The target is the delta subunit of ATP synthase from Streptococcus sanguinis, a component of the enzyme that makes ATP using a proton gradient. The site considered here is a largely helical surface, interrupted by short loops, on which hydrophobic and charged side chains lie close together.

The target has the sequence: MDKKQYAIIEKYALPFVQTVFEKGQQEDVFEKLSQIKAVFAETGLADFLSHIGISDHEKEKSLRLFQNSGSQLLDNLIEIVILNHREDLFYEIVLESQHQLEKISNEFEVTLRSVQPLTASQKEKIRPIIEQKMGLKVRSLKEELDSSLIGGFVISANNKTIDASIKRQLQVIKEKLK

The starting design is a helical minibinder of 69 residues: MSSVVEKLRENAKSLLEKLLESDNPNIREKAKGLEEKFEEYEKKDSGGSLIAIVIIAIKAGFMLIFENK

Backbone model:
């Protein structure tokens, strides 16, 4: 993403997030942004909105389906994006808004990659370890399976990674023997 | 260009198939209604279908995430 696009995205996301936080609506809005992200992931709507062959009217009509969300602040953000003809950046604005809400609260969705699913008890035990090692609160633990790790786990949040996989340990040993 | 429309169409079809297999009969009934509209628009041979396919994709996505299970 180039710096011009990021600056435009921030122009919409930062004032929105600040207002959401000032009004104490961060939990409700965070959930609604997650719902929008999930719809975009399931439908591929981001590609539709960025396609130059699709008219502004069609893009606008698509975004207006997300209005009446139960959040006046979110509905207003969508209206501003439509009025400024920035439908092509809406998904990125949603992503950035959610990221900024995470940063303000220091509470993140954490991805855990492992070879086999963890039990509920194991997830409860690992949560405080993640919080201590990464210096953050865990909003939710999203589990992903990855047999290529051989064993152990990889934890990701806030653009940081803790790689405690057996695959990584073997690579480190291999590099030391060179 | 047509690859964007085709991707949206394929995603909508995939979502409808998942919803039609839901254990919730209300979800299955709503999904049948969307499937009927989807098939109607697939039989049309021109661009009036594009926004309709997008609307179906969005509605199916909302159902899968918010109403299913």
């Amino acid at each position: 993403m180039d710096k011009k696009q990021y600056a435009i995205i921030e122009k919409y996301a930062l004032p929105f997030v600040q207002t959401v936080f000032e009004k104490g609506q961060q939990e409700d809005v965070f959930e609604k942004l997650s719902q929008i992200k999930a719809v975009f992931a399931e439908t591929g709507l981001a590609d539709f909105l960025s396609h130059i062959g699709i008219s502004d009217h069609e893009k606008e009509k698509s975004l207006r389906l997300f209005q009446n969300s139960g959040s006046q602040l979110l509905d207003n953000l969508i209206e501003i994006v439509i009025l400024n003809h920035r439908e092509d950046l809406f998904y990125e604005i949603v992503l950035e808004s959610q990221h900024q809400l995470e940063k303000i609260s220091n509470e993140f969705e954490v991805t855990l990659r492992s070879v086999q699913p963890l039990t509920a008890s194991q997830k409860e035990k690992i949560r405080p370890i993640i919080e201590q090692k990464m210096g953050l609160k865990v909003r939710s633990l999203k589990e992903e399976l990855d047999s290529s790790l051989i064993g152990g786990f990889v934890i990701s949040a806030n653009n940081k990674t803790i790689d405690a996989s057996i695959k990584r340990q073997l690579q480190v040993i291999k590099e030391k023997l060179k | 260009m047509s690859s964007v429309v085709e991707k949206l169409r394929e995603n909508a079809k995939s979502l409808l198939e998942k919803l039609l297999e839901s254990d919730n009969p209300n979800i299955r009934e709503k999904a049948k209604g969307l499937e009927e509209k989807f098939e109607e628009y697939e039989k049309k041979d021109s661009g009036g279908s594009l926004i309709a396919i997008v609307i179906i994709a969005i509605k199916a996505g909302f159902m899968l995430i918010f109403e299913n299970k």

All structures and binding changes described here are predictions from a computational model, not observations. Each step introduces one or more mutations into the template, meaning the best design so far, and is judged against it. The first template is the starting design, which the model cannot place on the target with confidence.

## Step 1: I51V

I51V shortens a branched hydrophobic side chain in the binder's third helix. Because the template has no reliable position on the target, I51 has no assignable contacts. The computed result for I51V is essentially unaltered binding. The placement remains uncertain, and the loss of a methyl group is perhaps too small a change to settle it. The template is retained.

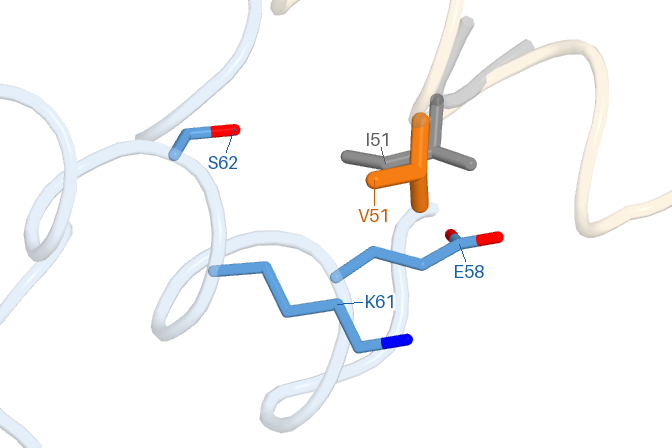
I51V near target E58, K61 and S62, with the old side chain in gray, the new one in orange and the target's residues in blue. Each close-up shows one of several predicted models, with close polar atoms joined by dashes; the description keeps to bonds found in a majority of the models.

## Step 2: I58L

I58L, further along the third helix, exchanges an isoleucine with no established partner for its isomer. The sequence containing I58L is predicted to bind about as tightly as the template. No dependable complex emerges. Leucine preserves size and hydrophobicity while moving the branch point, which may explain the indifference, and I58 stays.

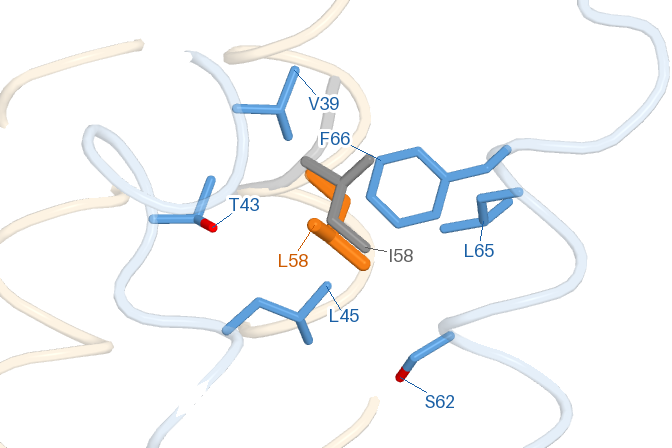
I58L with target V39, T43, L45, S62, L65 and F66.

## Step 3: G61F

G61F puts an aromatic ring on the third helix in place of a glycine whose position relative to the target is unknown. Benchmarked against the template, the G61F variant ranks lower for predicted binding. It too lacks a credible placement, so contacts cannot explain the decline. One possibility is that the ring needs more room than this position offers. The mutation is dropped.

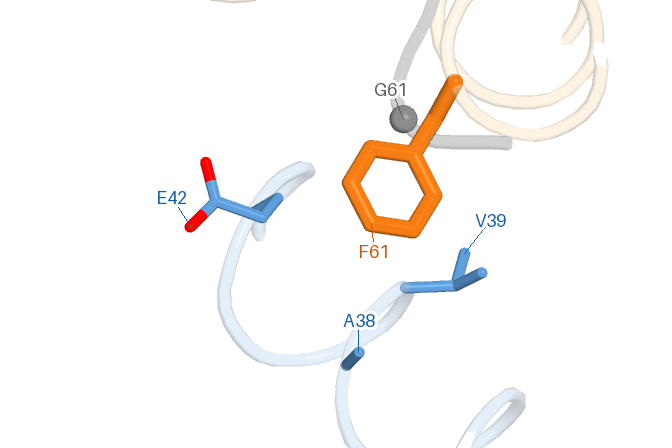
G61F with target A38, V39 and E42.

## Step 4: K7R

K7R replaces a lysine in the binder's first helix, again without known contacts, with another positively charged residue. For K7R, the computation gives much the same binding as before. The binder is still not convincingly docked, and nothing suggests that a guanidinium group offers more here than an amine. The template is unchanged.

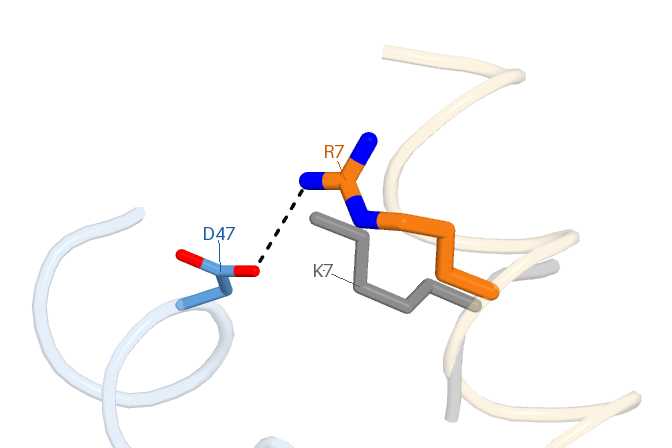
K7R beside target D47.

## Step 5: V4P/L15E

V4P/L15E introduces a proline near the start of the first helix and an acid further along it. Neither V4 nor L15 has a defined target partner in the template. The sequence containing both mutations is expected to bind more loosely. Its placement is unresolved, and this comparison alone cannot say whether the proline, the new charge or both are responsible. The pair is not kept.

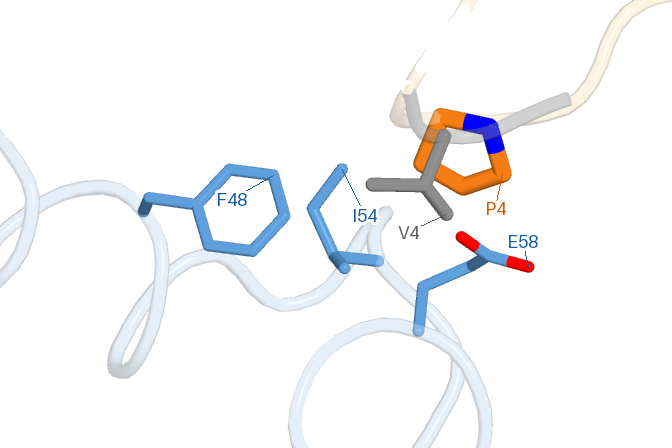
V4P with target F48, I54 and E58, the old binder being laid onto the new pose.

## Step 6: L15E

L15E is now made alone, turning the same unassigned leucine into a glutamate. Set against the template, this variant ranks lower in modelled binding. There is still no trustworthy interface to inspect, but the loss of a hydrophobic side chain or the gain of a negative charge appears unfavorable here. L15E could therefore account for the decline in step 5, leaving the effect of the proline open. L15 is retained.

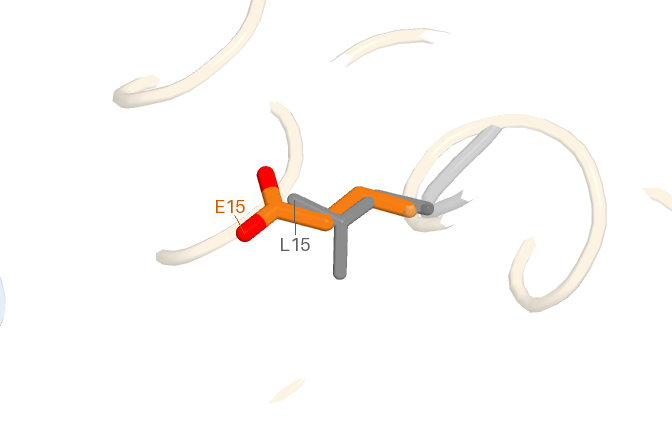
L15E, with the old binder laid onto the new pose and no target residue close enough to be drawn.

## Step 7: K7Q

K7Q removes the charge from binder position 7 while keeping a long polar side chain; the lysine still has no identifiable contact. Binding computed for K7Q is about level with the template, and the docking stays uncertain. Since lysine, arginine and glutamine fare alike, charge at this position seems to matter little in this background. K7 stays.

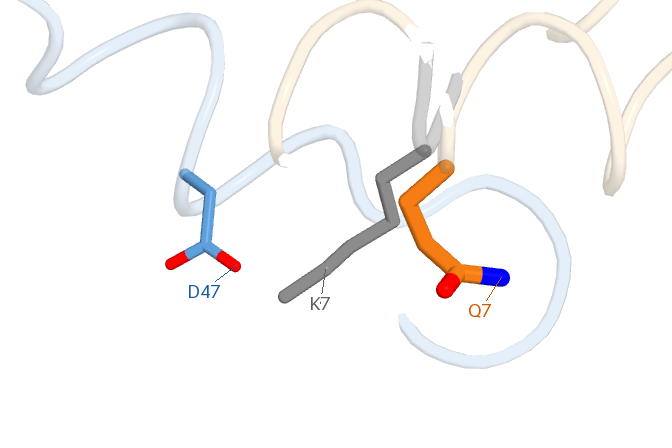
K7Q beside target D47.

## Step 8: K18R

K18R makes a lysine-to-arginine exchange later in the first helix, at another position with no assigned partner. The sequence containing K18R is predicted to bind the target more tightly. The model now places the binder with confidence, and R18 forms a salt bridge with target E42. Lysine carries the same charge, so the advantage probably lies in arginine's longer reach and its flat guanidinium group, which pairs well with a carboxylate. The K18R design becomes the template.

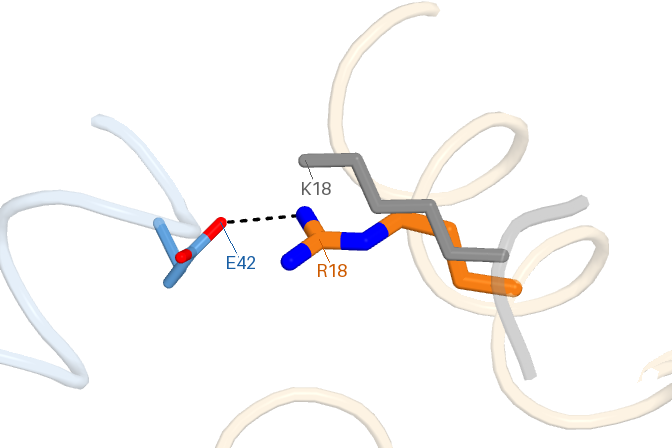
K18R beside target E42.

## Step 9: V4A/F62N

V4A/F62N alters both contacting helices. In the template, binder V4 rests against target F48 and H51, while binder F62, in the third helix, lies on target V39 and F66. Compared with the template, the variant ranks far lower for predicted binding. A defined complex is no longer obtained. Alanine offers less nonpolar surface than valine, and asparagine brings a polar amide to a hydrophobic patch, so either could undermine the packing. Their effects cannot be separated, and both are discarded.

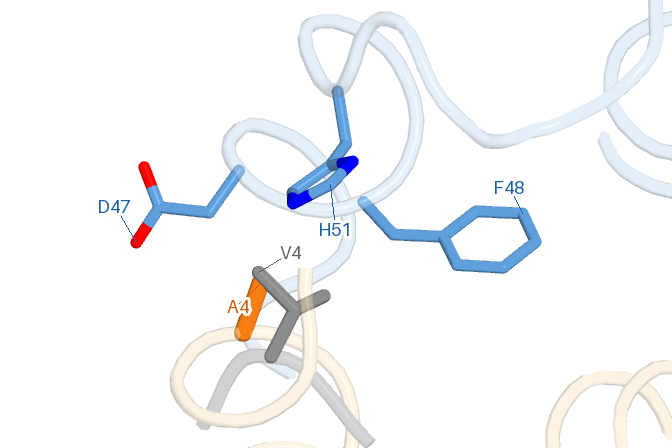
V4A with target D47, F48 and H51.

## Step 10: A57P/L64H

A57P/L64H changes the third helix at A57, which touches target T43, and at L64, which packs against target E42. The calculation for this pair gives much weaker binding. The binder again loses its defined position. Proline in mid-helix cannot donate the usual backbone hydrogen bond and may kink the helix, while histidine may fit less well than leucine alongside E42. Neither explanation is tested alone, and the template stands.

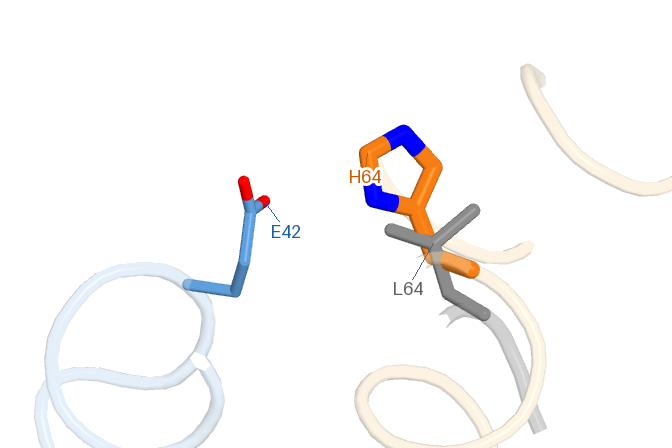
L64H beside target E42.

## Step 11: V4P

V4P is made on its own, in the template carrying R18, where V4 contacts target F48 and H51. The sequence containing V4P is predicted to bind far more tightly. P4 packs against target D47 and H51, and the neighboring binder residue V5 takes up contact with F48. Some interactions disappear: the backbone hydrogen bond from binder M1 to target H51, and the packing of binder I58 on target S62 and of binder I65 on target Q35.

Proline is well tolerated in the first turn of a helix, where its missing amide hydrogen costs little. It plausibly stiffens this end of the binder and presents a compact ring to the target. The same mutation in step 5 was accompanied by L15E and lacked R18, so a poor combination need not condemn each of its parts. V4P joins K18R in the template.

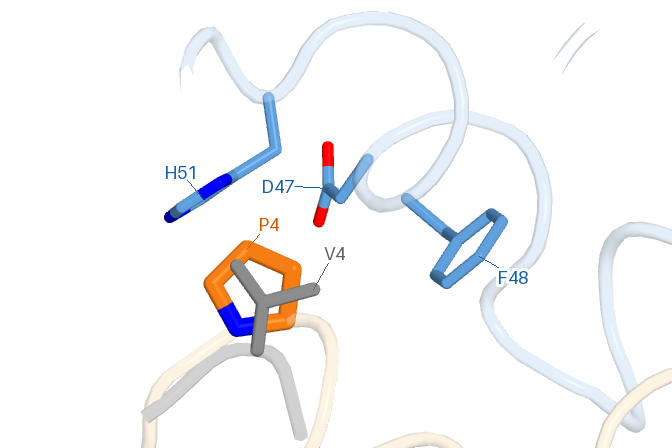
V4P with target D47, F48 and H51.

## Step 12: P4V/R18A

P4V/R18A restores valine where P4 meets target D47 and H51, and truncates the arginine that pairs with target E42. Benchmarked against the template, the variant falls far lower in predicted binding. The model can no longer settle on a placement. Reversing V4P should itself be costly, but the step 8 design had valine here and still docked confidently. This variant differs from that design only by R18A, which suggests that the salt bridge helps fix the binder's position. P4 and R18 remain.

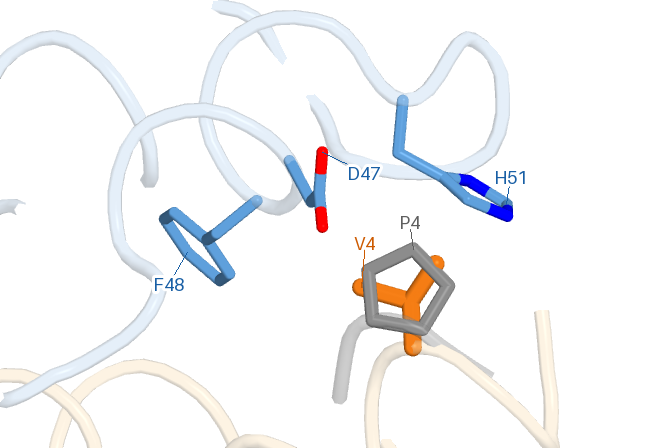
P4V with target D47, F48 and H51.

## Step 13: G47L

G47L adds a bulky side chain at the start of the third helix, where the glycine only grazes target E58. The computed outcome is much weaker binding, with no reliable complex. Leucine may crowd the acidic target residue, or the binder may need glycine's backbone freedom to enter the helix; the contacts do not distinguish these possibilities. G47 is kept.

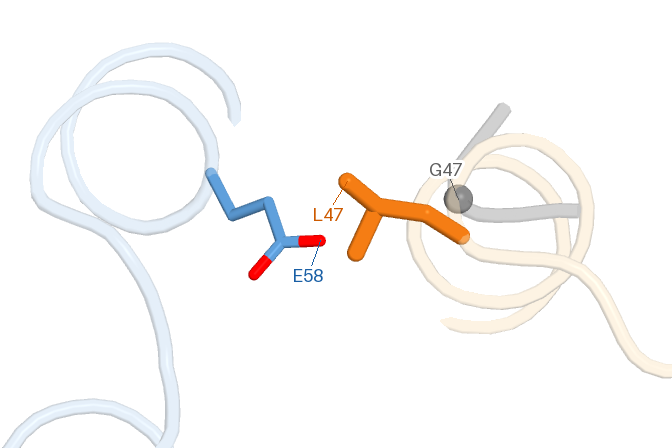
G47L beside target E58.

## Step 14: P4S/L8W

P4S/L8W modifies successive turns of the first helix. Binder P4 lies against target D47 and H51, and binder L8 against target L45 and F48. The sequence containing this pair is expected to bind far more loosely.

S4 makes only marginal contact with H51, while W8 spreads over target D47, F48 and H51. Binder K7 gains a salt bridge to target D47, and binder I58 and F62 gain packing on target S62 and L65, respectively. However, binder V5 and L50 both leave target F48, and binder N11 leaves target T43. The large indole may displace its neighbors, and serine gives up proline's rigidity, but neither can be blamed separately. The new contacts evidently do not compensate, and the template is retained.

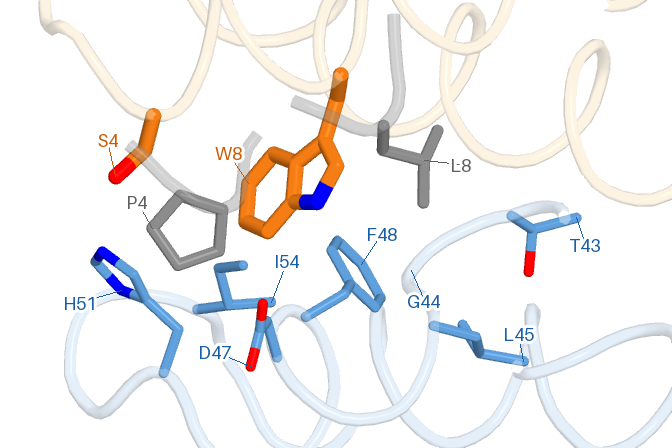
P4S/L8W with target T43, G44, L45, D47, F48, H51 and I54.

## Step 15: N68S

N68S changes a residue in the binder's C-terminal tail that has no persistent contact with the target. Measured against the template in the model, the variant ranks about equally for predicted binding. S68 likewise finds no stable partner, consistent with an exchange of small polar residues outside the interface. It is not carried forward.

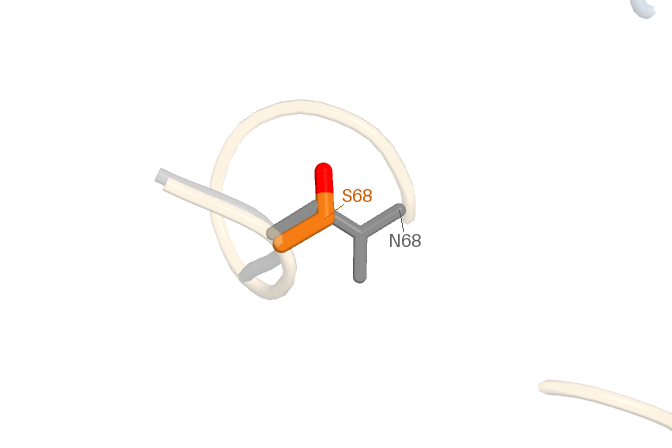
N68S, with no target residue close enough to be drawn.

## Step 16: A57L/I65F

A57L/I65F enlarges two side chains on the third helix: A57, which touches target T43, and I65, which touches target A38. For this pair, the computation gives much weaker binding.

L57 still meets T43, and binder F65 reaches target Q35 as well as A38. Elsewhere, binder L15 gains contact with target T43 and binder L50 with target E58. Binder P4 trades target D47 for I54, and binder V5 loses target F48. These distant changes suggest that the added bulk shifts the whole binder and disturbs the fit of its first helix, although the share due to each mutation is unknown. Neither is adopted.

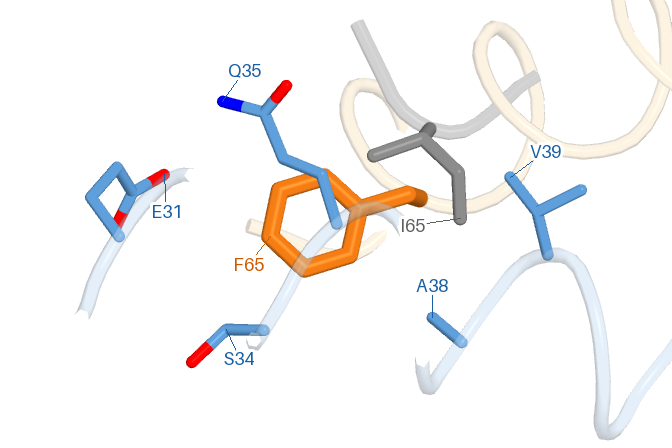
I65F with target E31, S34, Q35, A38 and V39.

## Step 17: L50R/F62L

L50R/F62L places a positive charge early in the third helix, where L50 packs on target F48, and a smaller hydrophobic residue where F62 contacts target V39 and F66. The sequence containing L50R/F62L is predicted to bind more tightly.

R50 forms a salt bridge with target E58, and L62 packs against target L65 and F66. In the first helix, P4 gains contact with target F48 and L8 with target T43 and G44, while binder I51 loses contact with target K61. The arginine supplies a complementary charge, and leucine, unlike the asparagine of step 9, keeps position 62 hydrophobic. Either or both may underlie the gain, and they enter the template together.

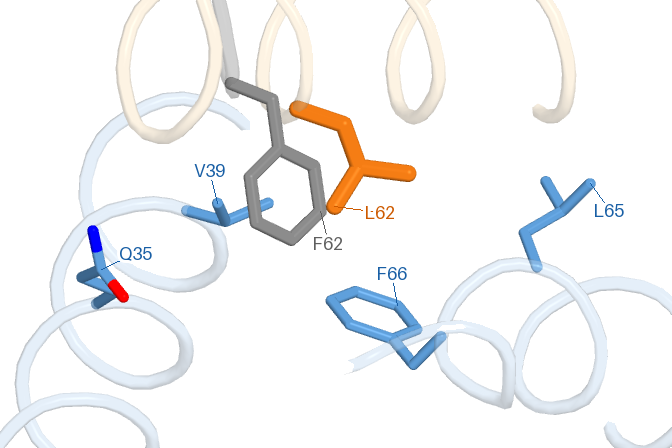
F62L with target Q35, V39, L65 and F66.

## The resulting design and what the target favors

The best design overall carries V4P/K18R/L50R/F62L. It has a confidently modelled interface and ranks far above the starting design for predicted binding.

Its sequence is: MSSPVEKLRENAKSLLERLLESDNPNIREKAKGLEEKFEEYEKKDSGGSRIAIVIIAIKAGLMLIFENK

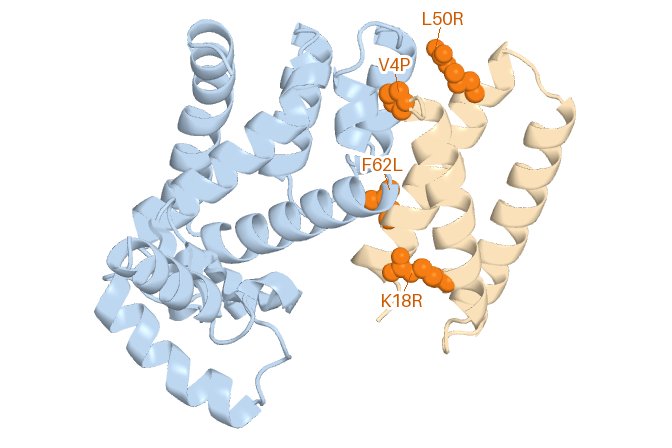
The whole final complex, with the target in pale blue, the binder in pale orange and the side chains that differ from the start as orange spheres.

The predictions favor a hydrophobic interface supported by arginines that reach the target's acidic residues. Binder R18 pairs with target E42, and binder R50 with target E58, although only the former was tested alone. Binder L15 and L64 also pack against E42, which offers a likely reason to avoid an acid at position 15. Binder N11 adds hydrogen bonding to the target backbone at E42 and T43.

On the first helix, the preferred arrangement is proline at position 4, against target D47, F48 and H51, followed by moderately sized aliphatic residues at 5 and 8. Together with binder V54, these surround target F48. On the third helix, binder I55, I58 and L62 cover target L65, with I58 and L62 also reaching target F66, and I58 extending to L45 and S62. Binder I65 and F66 complete the nonpolar face over target Q35 and V39.

The model disfavors replacing the glycines at binder positions 47 and 61 with bulky residues. It also disfavors the combinations that enlarge positions 8, 57 or 65, put proline in the middle of the third helix, or make positions 62 or 64 polar, though these mutations were never isolated. Overall, the predictions favor a close fit of compact hydrophobic side chains and well-placed positive charge over added bulk.